# Mutating an antibody Fv against ribosomal protein bS16

The target is small ribosomal subunit protein bS16 from the Patescibacteria group: MLVIKLHRVGVRRKTFYRIVVVDKKVKKGGKNLDILGFWQPSKDYKKIDTTKVKSWQAQGAKLSKGVTALISQLHK

The starting Fv, numbered sequentially along each chain, is: VH: QVQLVESGGGLIQPGGSLRLSCAVSGFTFSSYAMTWVRQAPGKGLEWVSVIYTSGDINYADSVVGRFTISRDNSKNTLYLQMNSLRAEDTAVYYCASFSTIITSGSYENYWGQGTLVTVSS VL: DIQMTQSPSTLSASVGDRVTITCRASQSDTIYFAWYQQKPGKAPKLLIYDASYLQSGVPSRFSGSGSGTEFTLTISSLQPDDFATYYCQQLDSSFTWTFGQGTKVDIK

Backbone model:
């Protein structure tokens, strides 16, 4: 099952997330299929390749709750 | 009509202080990161500081400890408090706004026309 | 500490020429990259955001490309309005902004 999710990275209390595509049937620590962007919460800064998101969704990828919330914020 | 209008520039002696303002209209101020960029006469662009919509702040090394960026969302105004001014701070100071959401769709970036700060004995 | 090296520093070109300007970052941790045009006495104008997206209202003769440490601005057919100074700008993973030193495009 393909999922577009947030992958927490960063240390020293400066958390940021990569937006990644994974197969949930692969073991933890498995290779990301794609990287679609990032989100830095402390800056309220986000970069999202919406063309790739749509492409992966067409291939059956599901959005996590976190990614769904981020995409809802891409209005004007 | 988007407008960014800087003010507060002028002539000051080394060691002095100035406060720059940038009055903003024509867009939802609280939804954009705000930055100061300066340009010394005949020279290139130099980033000074940024304040994000979250209130998080970053400074260029050349100004950290001397300059303070702030914003007042109720007045749609960006500020730069400049203390301990040096001759190398002489520049036109621009305020600018920029999107913190990057997609293939659209991006907004607005600049003021700048205010001159001259630090000279 | 990140250095953006723009090349060339100046160039002379004729109307109709293809112009290419390159920026090289000293490190590959760029998270955002942009190109600006500036004319004397004016504020900078954004041309290209996120390395390759054309800003609204910018002519299609402008294009950007690159990733990692090397980024390129191309003007496919130079017009009289394009004689200006061009700056690259980078945002790194520490959210530090850096501008290149500029490329002045003069009429030949």
């Amino acid at each position: 099952m393909l999922v577009i999710k947030l992958h927490r990275v960063g240390v020293r209390r400066k958390t940021f997330y990569r937006i990644v595509v994974v197969d949930k049937k692969v073991k933890k620590g498995g290779k990301n299929l794609d990287i679609l962007g990032f989100w830095q919460p402390s800056k309220d800064y986000k970069k999202i390749d919406t063309t790739k998101v749509k492409s992966w969704q067409a291939q059956g990828a599901k959005l996590s709750k976190g990614v769904t919330a981020l995409i809802s914020q891409l209005h004007k | 009509q988007v407008q960014l209008v800087e003010s507060g520039g002028g002539l000051i002696q080394p060691g002095g202080s100035l406060r720059l303002s940038c009055a903003v209209s024509g867009f939802t101020f609280s939804s954009y990161a705000m930055t100061w960029v300066r340009q010394a006469p005949g020279k290139g662009l130099e980033w000074v500081s940024v304040i994000y919509t979250s209130g998080d702040i970053n400074y260029a090394d050349s100004v950290v400890g001397r300059f303070t960026i702030s914003r007042d969302n109720s007045k749609n105004t960006l500020y730069l408090q400049m203390n301990s001014l040096r001759a190398e701070d002489t520049a036109v100071y621009y305020c600018a706004s920029f999107s913190t959401i990057i997609t293939s769709g659209s991006y907004e970036n607005y600049w003021g026309q700048g205010t001159l700060v001259t630090v000279s004995s | 500490d990140i250095q953006m090296t723009q090349s060339p520093s100046t160039l002379s070109a004729s109307v109709g020429d293809r112009v290419t300007i390159t920026c090289r970052a000293s490190q590959s941790d760029t998270i955002y990259f942009a190109w600006y045009q500036q004319k004397p006495g004016k504020a900078p104008k954004l041309l290209i955001y996120d390395a390759s997206y054309l800003q609204s209202g910018v002519p299609s003769r402008f294009s950007g490309s690159g990733s990692g440490t090397e980024f390129t601005l191309t003007i496919s057919s130079l017009q009289p309005d394009d004689f200006a100074t061009y700056y690259c700008q980078q945002l790194d993973s520490s959210f530090t902004w850096t501008f290149g030193q500029g490329t002045k495009v003069d009429i030949k």

All structures and binding effects described here are computed rather than measured.

## Heavy D56T and I102F

Heavy D56T with I102F makes predicted binding deteriorate sharply. In the starting design, heavy Asp56 in CDR-H2 forms a salt bridge with target Lys43, while heavy Ile102 in CDR-H3 lies against target Tyr45 and Lys47 and pairs its backbone with Lys46 and Ile48. The mutant has no reliable binding pose. The lost charge, the bulky ring or both could be responsible, and the starting sequence remains the working design.

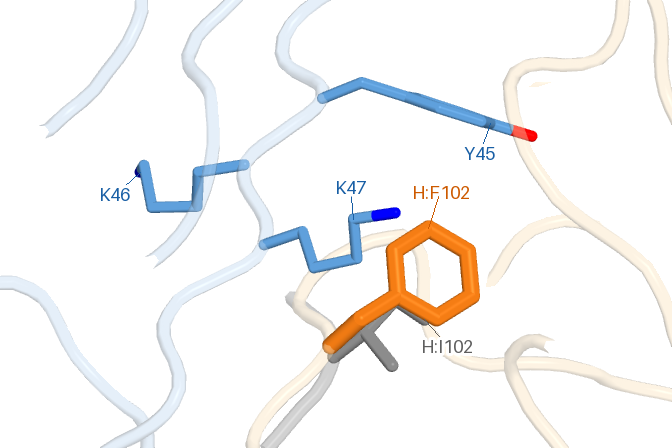
Heavy I102F near target Tyr45, Lys46 and Lys47, with the old side chain gray, the new one orange and target residues blue. Dashes in these pictures mark polar contacts in a single prediction; the text follows the consensus of the predictions, so the two can differ.

## Heavy Y52W

Where heavy Y52W is made, predicted affinity is essentially preserved. Heavy Tyr52 in CDR-H2 rests against target Lys43, and the larger tryptophan also reaches Tyr45. Elsewhere, heavy Ser104 and light Tyr53 gain hydrogen bonds to target Thr50 and Asp49, respectively. These additions bring no clear benefit, so tyrosine stays.

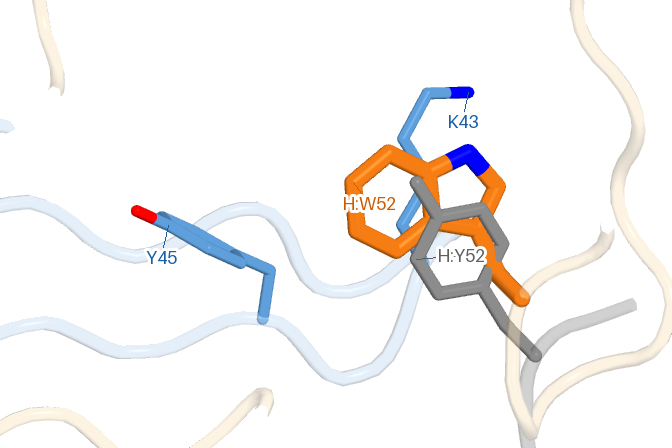
Heavy Y52W beside target Lys43 and Tyr45.

## Heavy Y52D

Heavy Y52D modifies the same position, and predicted affinity falls steeply. Aspartate might seem a natural partner for target Lys43, yet the complex can no longer be modelled with confidence. Since tryptophan is tolerated, this position probably needs a broad ring against the lysine's hydrocarbon stem. The mutation is dropped.

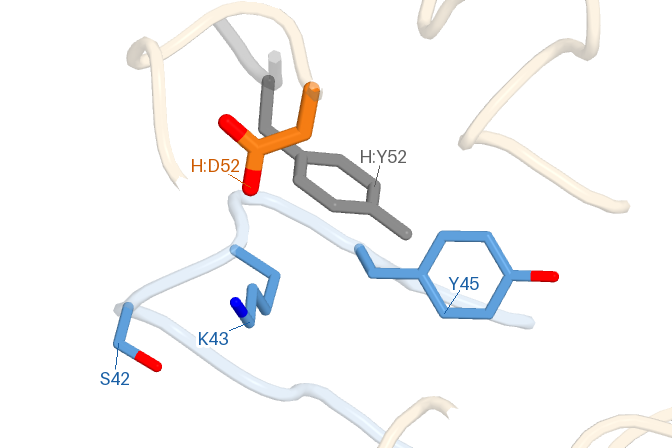
Heavy Y52D with target Ser42, Lys43 and Tyr45.

## Heavy T53S and D56T, light Y53R and S93D

Heavy T53S and D56T with light Y53R and S93D yield a binder predicted to grip the target far less firmly than the working design. Beforehand, heavy Thr53 hydrogen-bonds to target Asp44, and neither light-chain residue makes a steady contact. No dependable pose emerges afterward. The repeated loss of the heavy Asp56 salt bridge is a plausible cause, though it is not isolated. All four mutations are discarded.

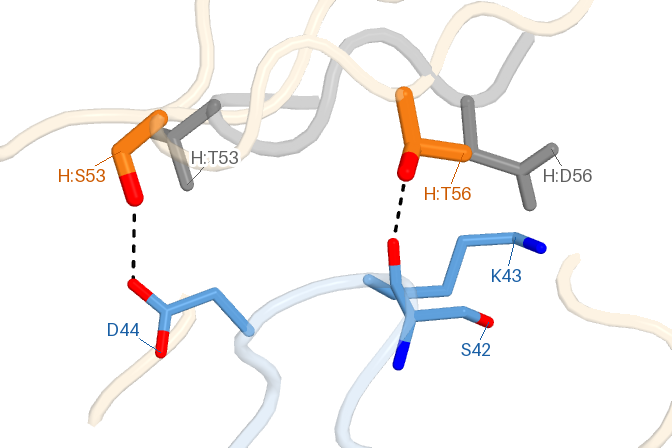
Heavy D56T and T53S near target Ser42, Lys43 and Asp44.

## Heavy S54T and I102V

Heavy S54T with I102V is a large gain for predicted binding. In CDR-H2, heavy Thr54 keeps serine's hydrogen bond to the target Ser42 backbone and, with its extra methyl group, extends its packing from Lys43 to Ser42 and Asp44. Heavy Thr53 loses its hydrogen bond to Asp44.

Heavy Val102 retains isoleucine's contacts, including the backbone pairing. Valine favors extended backbones and may fit this spot more comfortably, but the two contributions cannot be separated. This mutant becomes the working design.

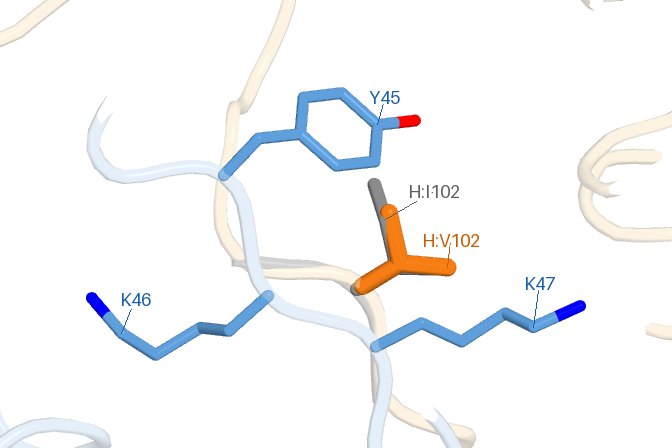
Heavy I102V against target Tyr45, Lys46 and Lys47.

## Heavy D56M, S99N and S104A, light F95A

Due to heavy D56M, S99N and S104A with light F95A, the modelled interaction is badly undermined, leaving no trustworthy pose. The two CDR-H3 serines only graze the target. Methionine, however, cannot replace the heavy Asp56 salt bridge, and alanine removes the light Phe95 ring that CDR-L3 sets against target Gln40, Lys43 and Tyr45. Those losses are the likelier causes, and the set is rejected.

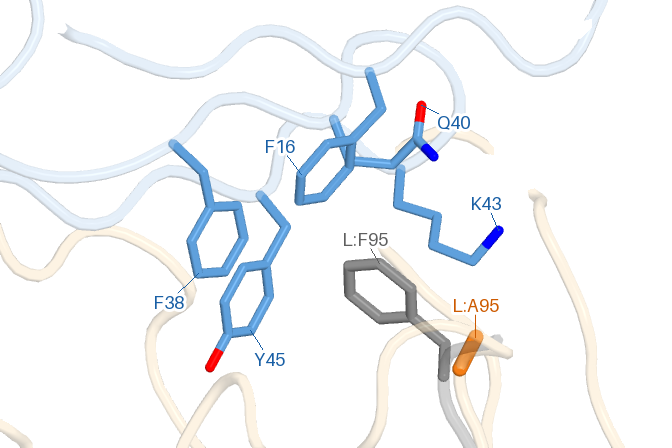
Light F95A, laid onto the earlier design's pose, with target Phe16, Phe38, Gln40, Lys43 and Tyr45.

## Light D50W

The takeaway for light D50W is that predicted binding deteriorates greatly. Light Asp50 in CDR-L2 forms a salt bridge with target Lys47. Tryptophan spreads across target Gly37, Lys47, Ile48 and Asp49 but offers no charge. Although heavy Phe98 and Ser104 pick up contacts, heavy Val102 leaves target Tyr45, and light Ile31 loses its backbone hydrogen bond to Lys47. Broader packing apparently cannot repay these losses, so aspartate stays.

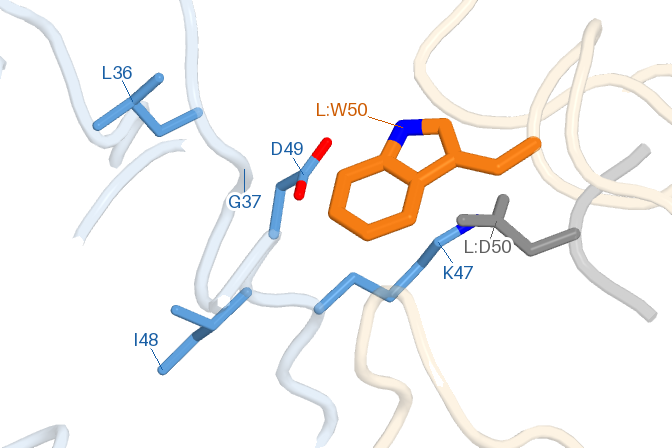
Light D50W among target Leu36, Gly37, Lys47, Ile48 and Asp49.

## Heavy Y52Q and light D50Y

Where heavy Y52Q and light D50Y are made, predicted affinity drops far, and the binder cannot be placed reliably. One mutation takes the ring from beside target Lys43, and the other takes the charge from beside Lys47. Earlier single mutants suggest that either could be damaging. Neither is kept.

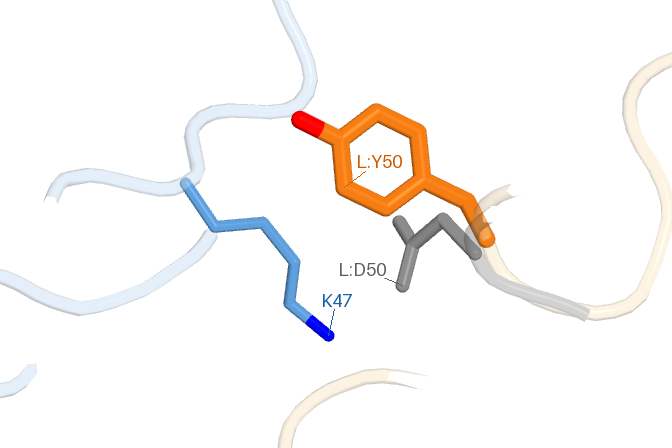
Light D50Y, laid onto the earlier design's pose, beside target Lys47.

## Heavy S104P

With heavy S104P, predicted affinity for the target rises. The CDR-H3 serine merely brushes target Thr50 and Thr51, whereas proline settles against Asp49, and neighboring heavy Thr103 gains contact with target Ile48. Proline restricts the backbone and may hold the loop in a shape suited to binding. The mutation joins the working design.

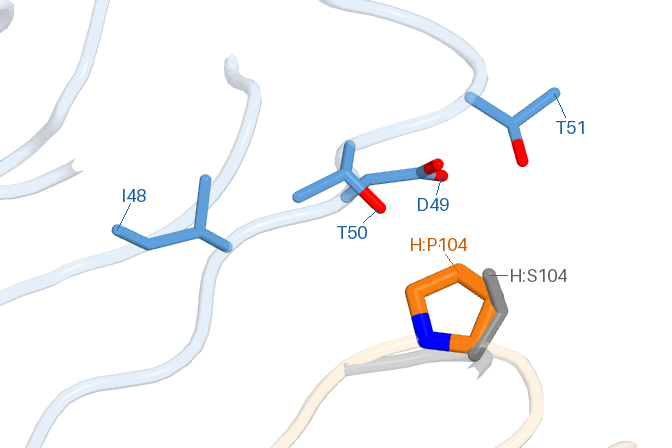
Heavy S104P near target Ile48, Asp49, Thr50 and Thr51.

## Heavy Y52W, N58D and N109E, light S93Y

Heavy Y52W, N58D and N109E with light S93Y yield a binder predicted to grip more firmly than the working design. In CDR-H2, heavy Asp58 turns asparagine's glancing contact with target Lys43 into a salt bridge, and heavy Trp52 again reaches Tyr45. In CDR-L3, light Tyr93 meets target Phe16 and Phe38, where serine had no steady contact. Heavy position 109 makes no lasting contact before or after.

Light Ile31 also gains packing with target Tyr45, while heavy Ile101 and Thr103 draw back from Lys46 and Ile48, respectively. Because Y52W alone changed little, the new salt bridge and light-chain ring are attractive explanations, but neither is tested alone. All four mutations carry forward.

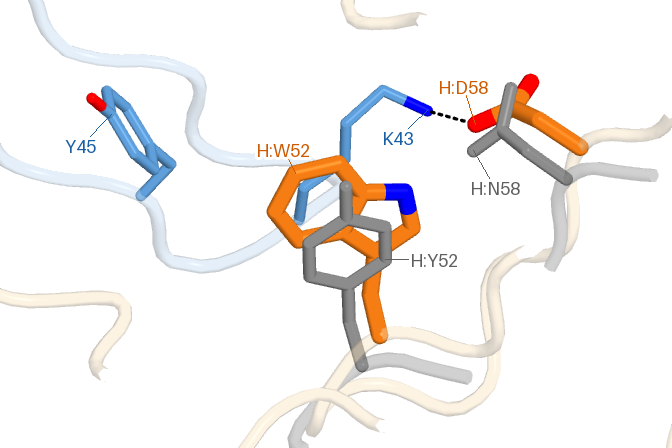
Heavy Y52W and N58D beside target Lys43 and Tyr45.

## Light I31L and D50R

Light I31L with D50R is a major loss for predicted binding. In CDR-L1, light Leu31 keeps isoleucine's contact with target Phe38 and its backbone hydrogen bond to Lys47, but trades Tyr45 for Phe16. Light Arg50 forms a salt bridge with target Asp49, yet puts a positive charge beside Lys47. Replacing attraction with repulsion probably outweighs the new pairing, though leucine may contribute. Both are dropped.

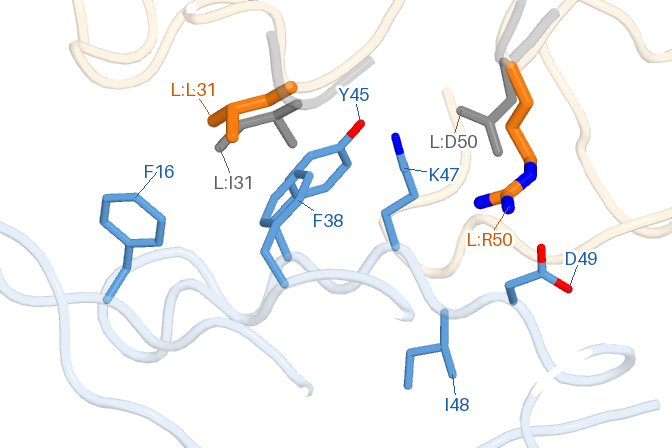
Light I31L and D50R with target Phe16, Phe38, Tyr45, Lys47, Ile48 and Asp49.

## Heavy W52Y and I101F, light D50E and F95Y

Due to heavy W52Y and I101F with light D50E and F95Y, the modelled interaction is severely undermined. Heavy Tyr52 keeps tryptophan's partners, and heavy Phe101 presses on target Lys46 and Leu74, which isoleucine only skims. Light Glu50 keeps the negative charge but loses the salt bridge to target Lys47, perhaps because it is too long.

Light Tyr95 leaves target Tyr45, reaches Lys14 and hydrogen-bonds to the Thr15 backbone. Heavy Val102 also loses target Tyr45, heavy Thr54 loses packing with Ser42, and heavy Thr100 loses its hydrogen bond to the Asp44 backbone. New contacts seem to come at the expense of central ones, and the working design is unchanged.

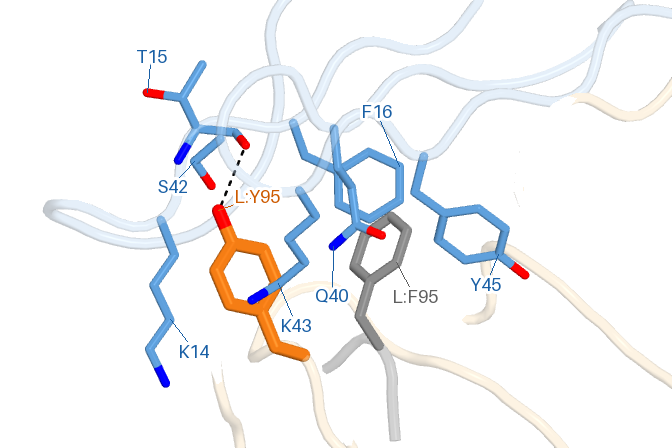
Light F95Y among target Lys14, Thr15, Phe16, Gln40, Ser42, Lys43 and Tyr45.

## Light I31V

The takeaway for light I31V is that predicted binding holds about steady. Valine preserves the packing with target Phe38 and Tyr45 and the backbone hydrogen bond to Lys47, so isoleucine's extra carbon appears dispensable. With no clear gain, isoleucine stays.

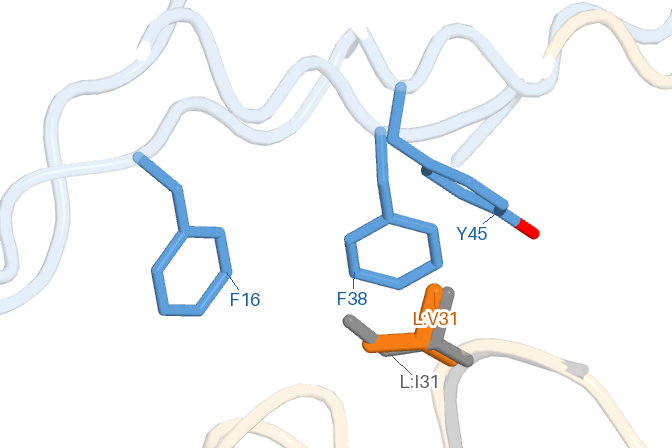
Light I31V near target Phe16, Phe38 and Tyr45.

## Light L91M

Where light L91M is made, predicted affinity is roughly preserved. Both leucine and methionine lie against target Tyr45 from CDR-L3, suggesting that either nonpolar shape suits the ring. Leucine is retained.

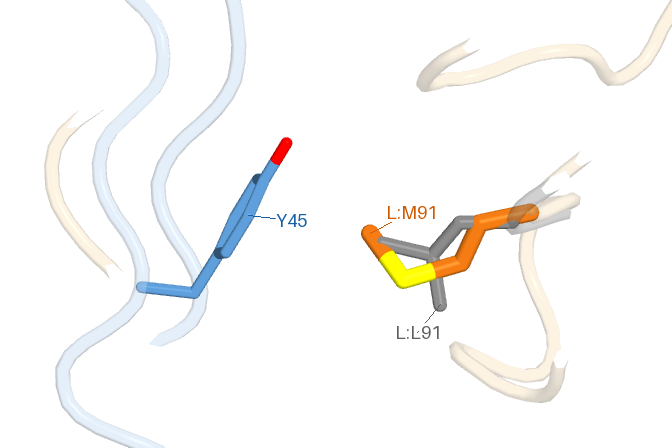
Light L91M against target Tyr45.

## Light Y32A and Y53H

With light Y32A and Y53H, predicted affinity stays about level. Light position 32 has only slight contact with target Tyr45 and Lys47 either way, and histidine gives up light Tyr53's faint touch on Asp49. Light Ile31 gains target Phe16, while heavy Val102 and light Leu91 lose Tyr45. The two binder tyrosines seem peripheral, and the mutations are not adopted.

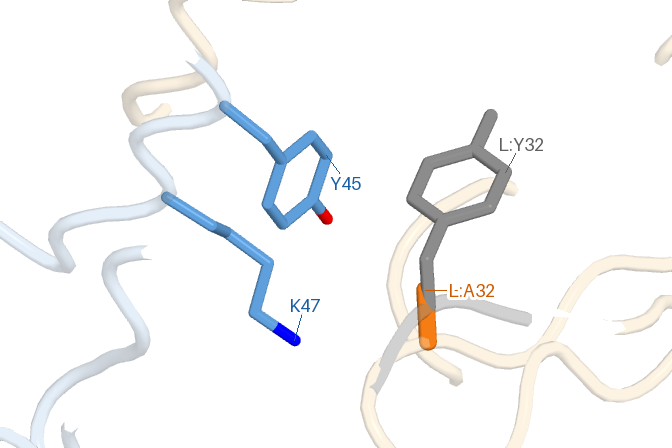
Light Y32A near target Tyr45 and Lys47.

## Heavy I101N

Heavy I101N yields a binder predicted to grip about as firmly as the working design. Isoleucine in CDR-H3 only skims target Lys46, Gln73 and Leu74, and asparagine rests against Leu74. Tolerance of a polar replacement suggests that this side chain contributes little. Isoleucine remains.

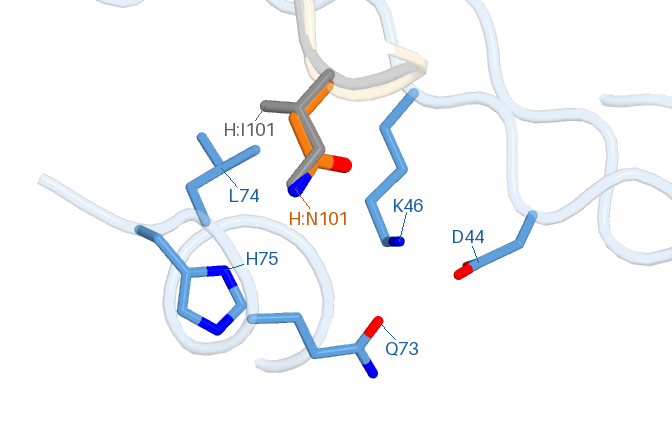
Heavy I101N with target Asp44, Lys46, Gln73, Leu74 and His75.

## The resulting design

The best design carries heavy Y52W, S54T, N58D, I102V, S104P and N109E, plus light S93Y. It has a confidently modelled interface and is predicted to bind far better than the start.

Its sequence is: VH: QVQLVESGGGLIQPGGSLRLSCAVSGFTFSSYAMTWVRQAPGKGLEWVSVIWTTGDIDYADSVVGRFTISRDNSKNTLYLQMNSLRAEDTAVYYCASFSTIVTPGSYEEYWGQGTLVTVSS VL: DIQMTQSPSTLSASVGDRVTITCRASQSDTIYFAWYQQKPGKAPKLLIYDASYLQSGVPSRFSGSGSGTEFTLTISSLQPDDFATYYCQQLDYSFTWTFGQGTKVDIK

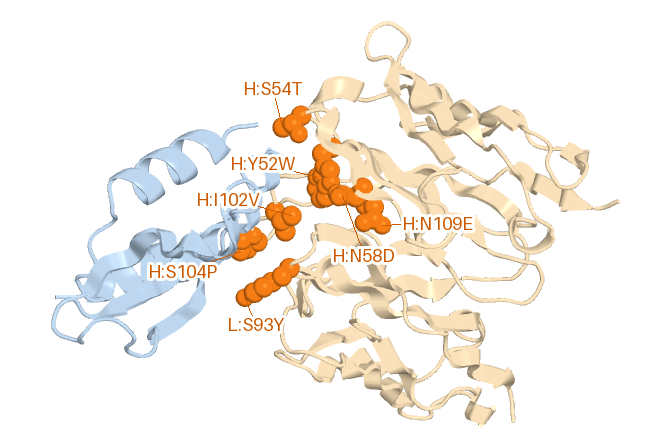
The final complex, with the target pale blue, the binder pale orange and side chains that differ from the start as orange spheres.

## What this target wants from a binder

The predictions favor a binder built around target Ser42 through Asp49. Heavy Thr100 and Val102 pair their backbones with the target strand there, with a compact branched side chain at heavy 102, proline at heavy 104 and threonine at heavy 54 in the best design.

Target Lys43 is best served by an aromatic ring at heavy 52 and aspartates at heavy 56 and 58. Target Lys47 favors aspartate at light 50, since every mutant replacing it fares far worse, even the one carrying glutamate. The target's aromatic patch of Phe16, Phe38 and Tyr45 suits nonpolar side chains at light 31 and 91 and rings at light 93 and 95. Heavy 101 and light 32 appear more forgiving.

The predictions argue against removing the ring at heavy 52, placing bulk or positive charge at light 50, or trading a lysine salt bridge for extra packing. Replacing heavy Asp56 or light Phe95, or putting phenylalanine at heavy 102, also looks risky, although these changes appear only alongside others.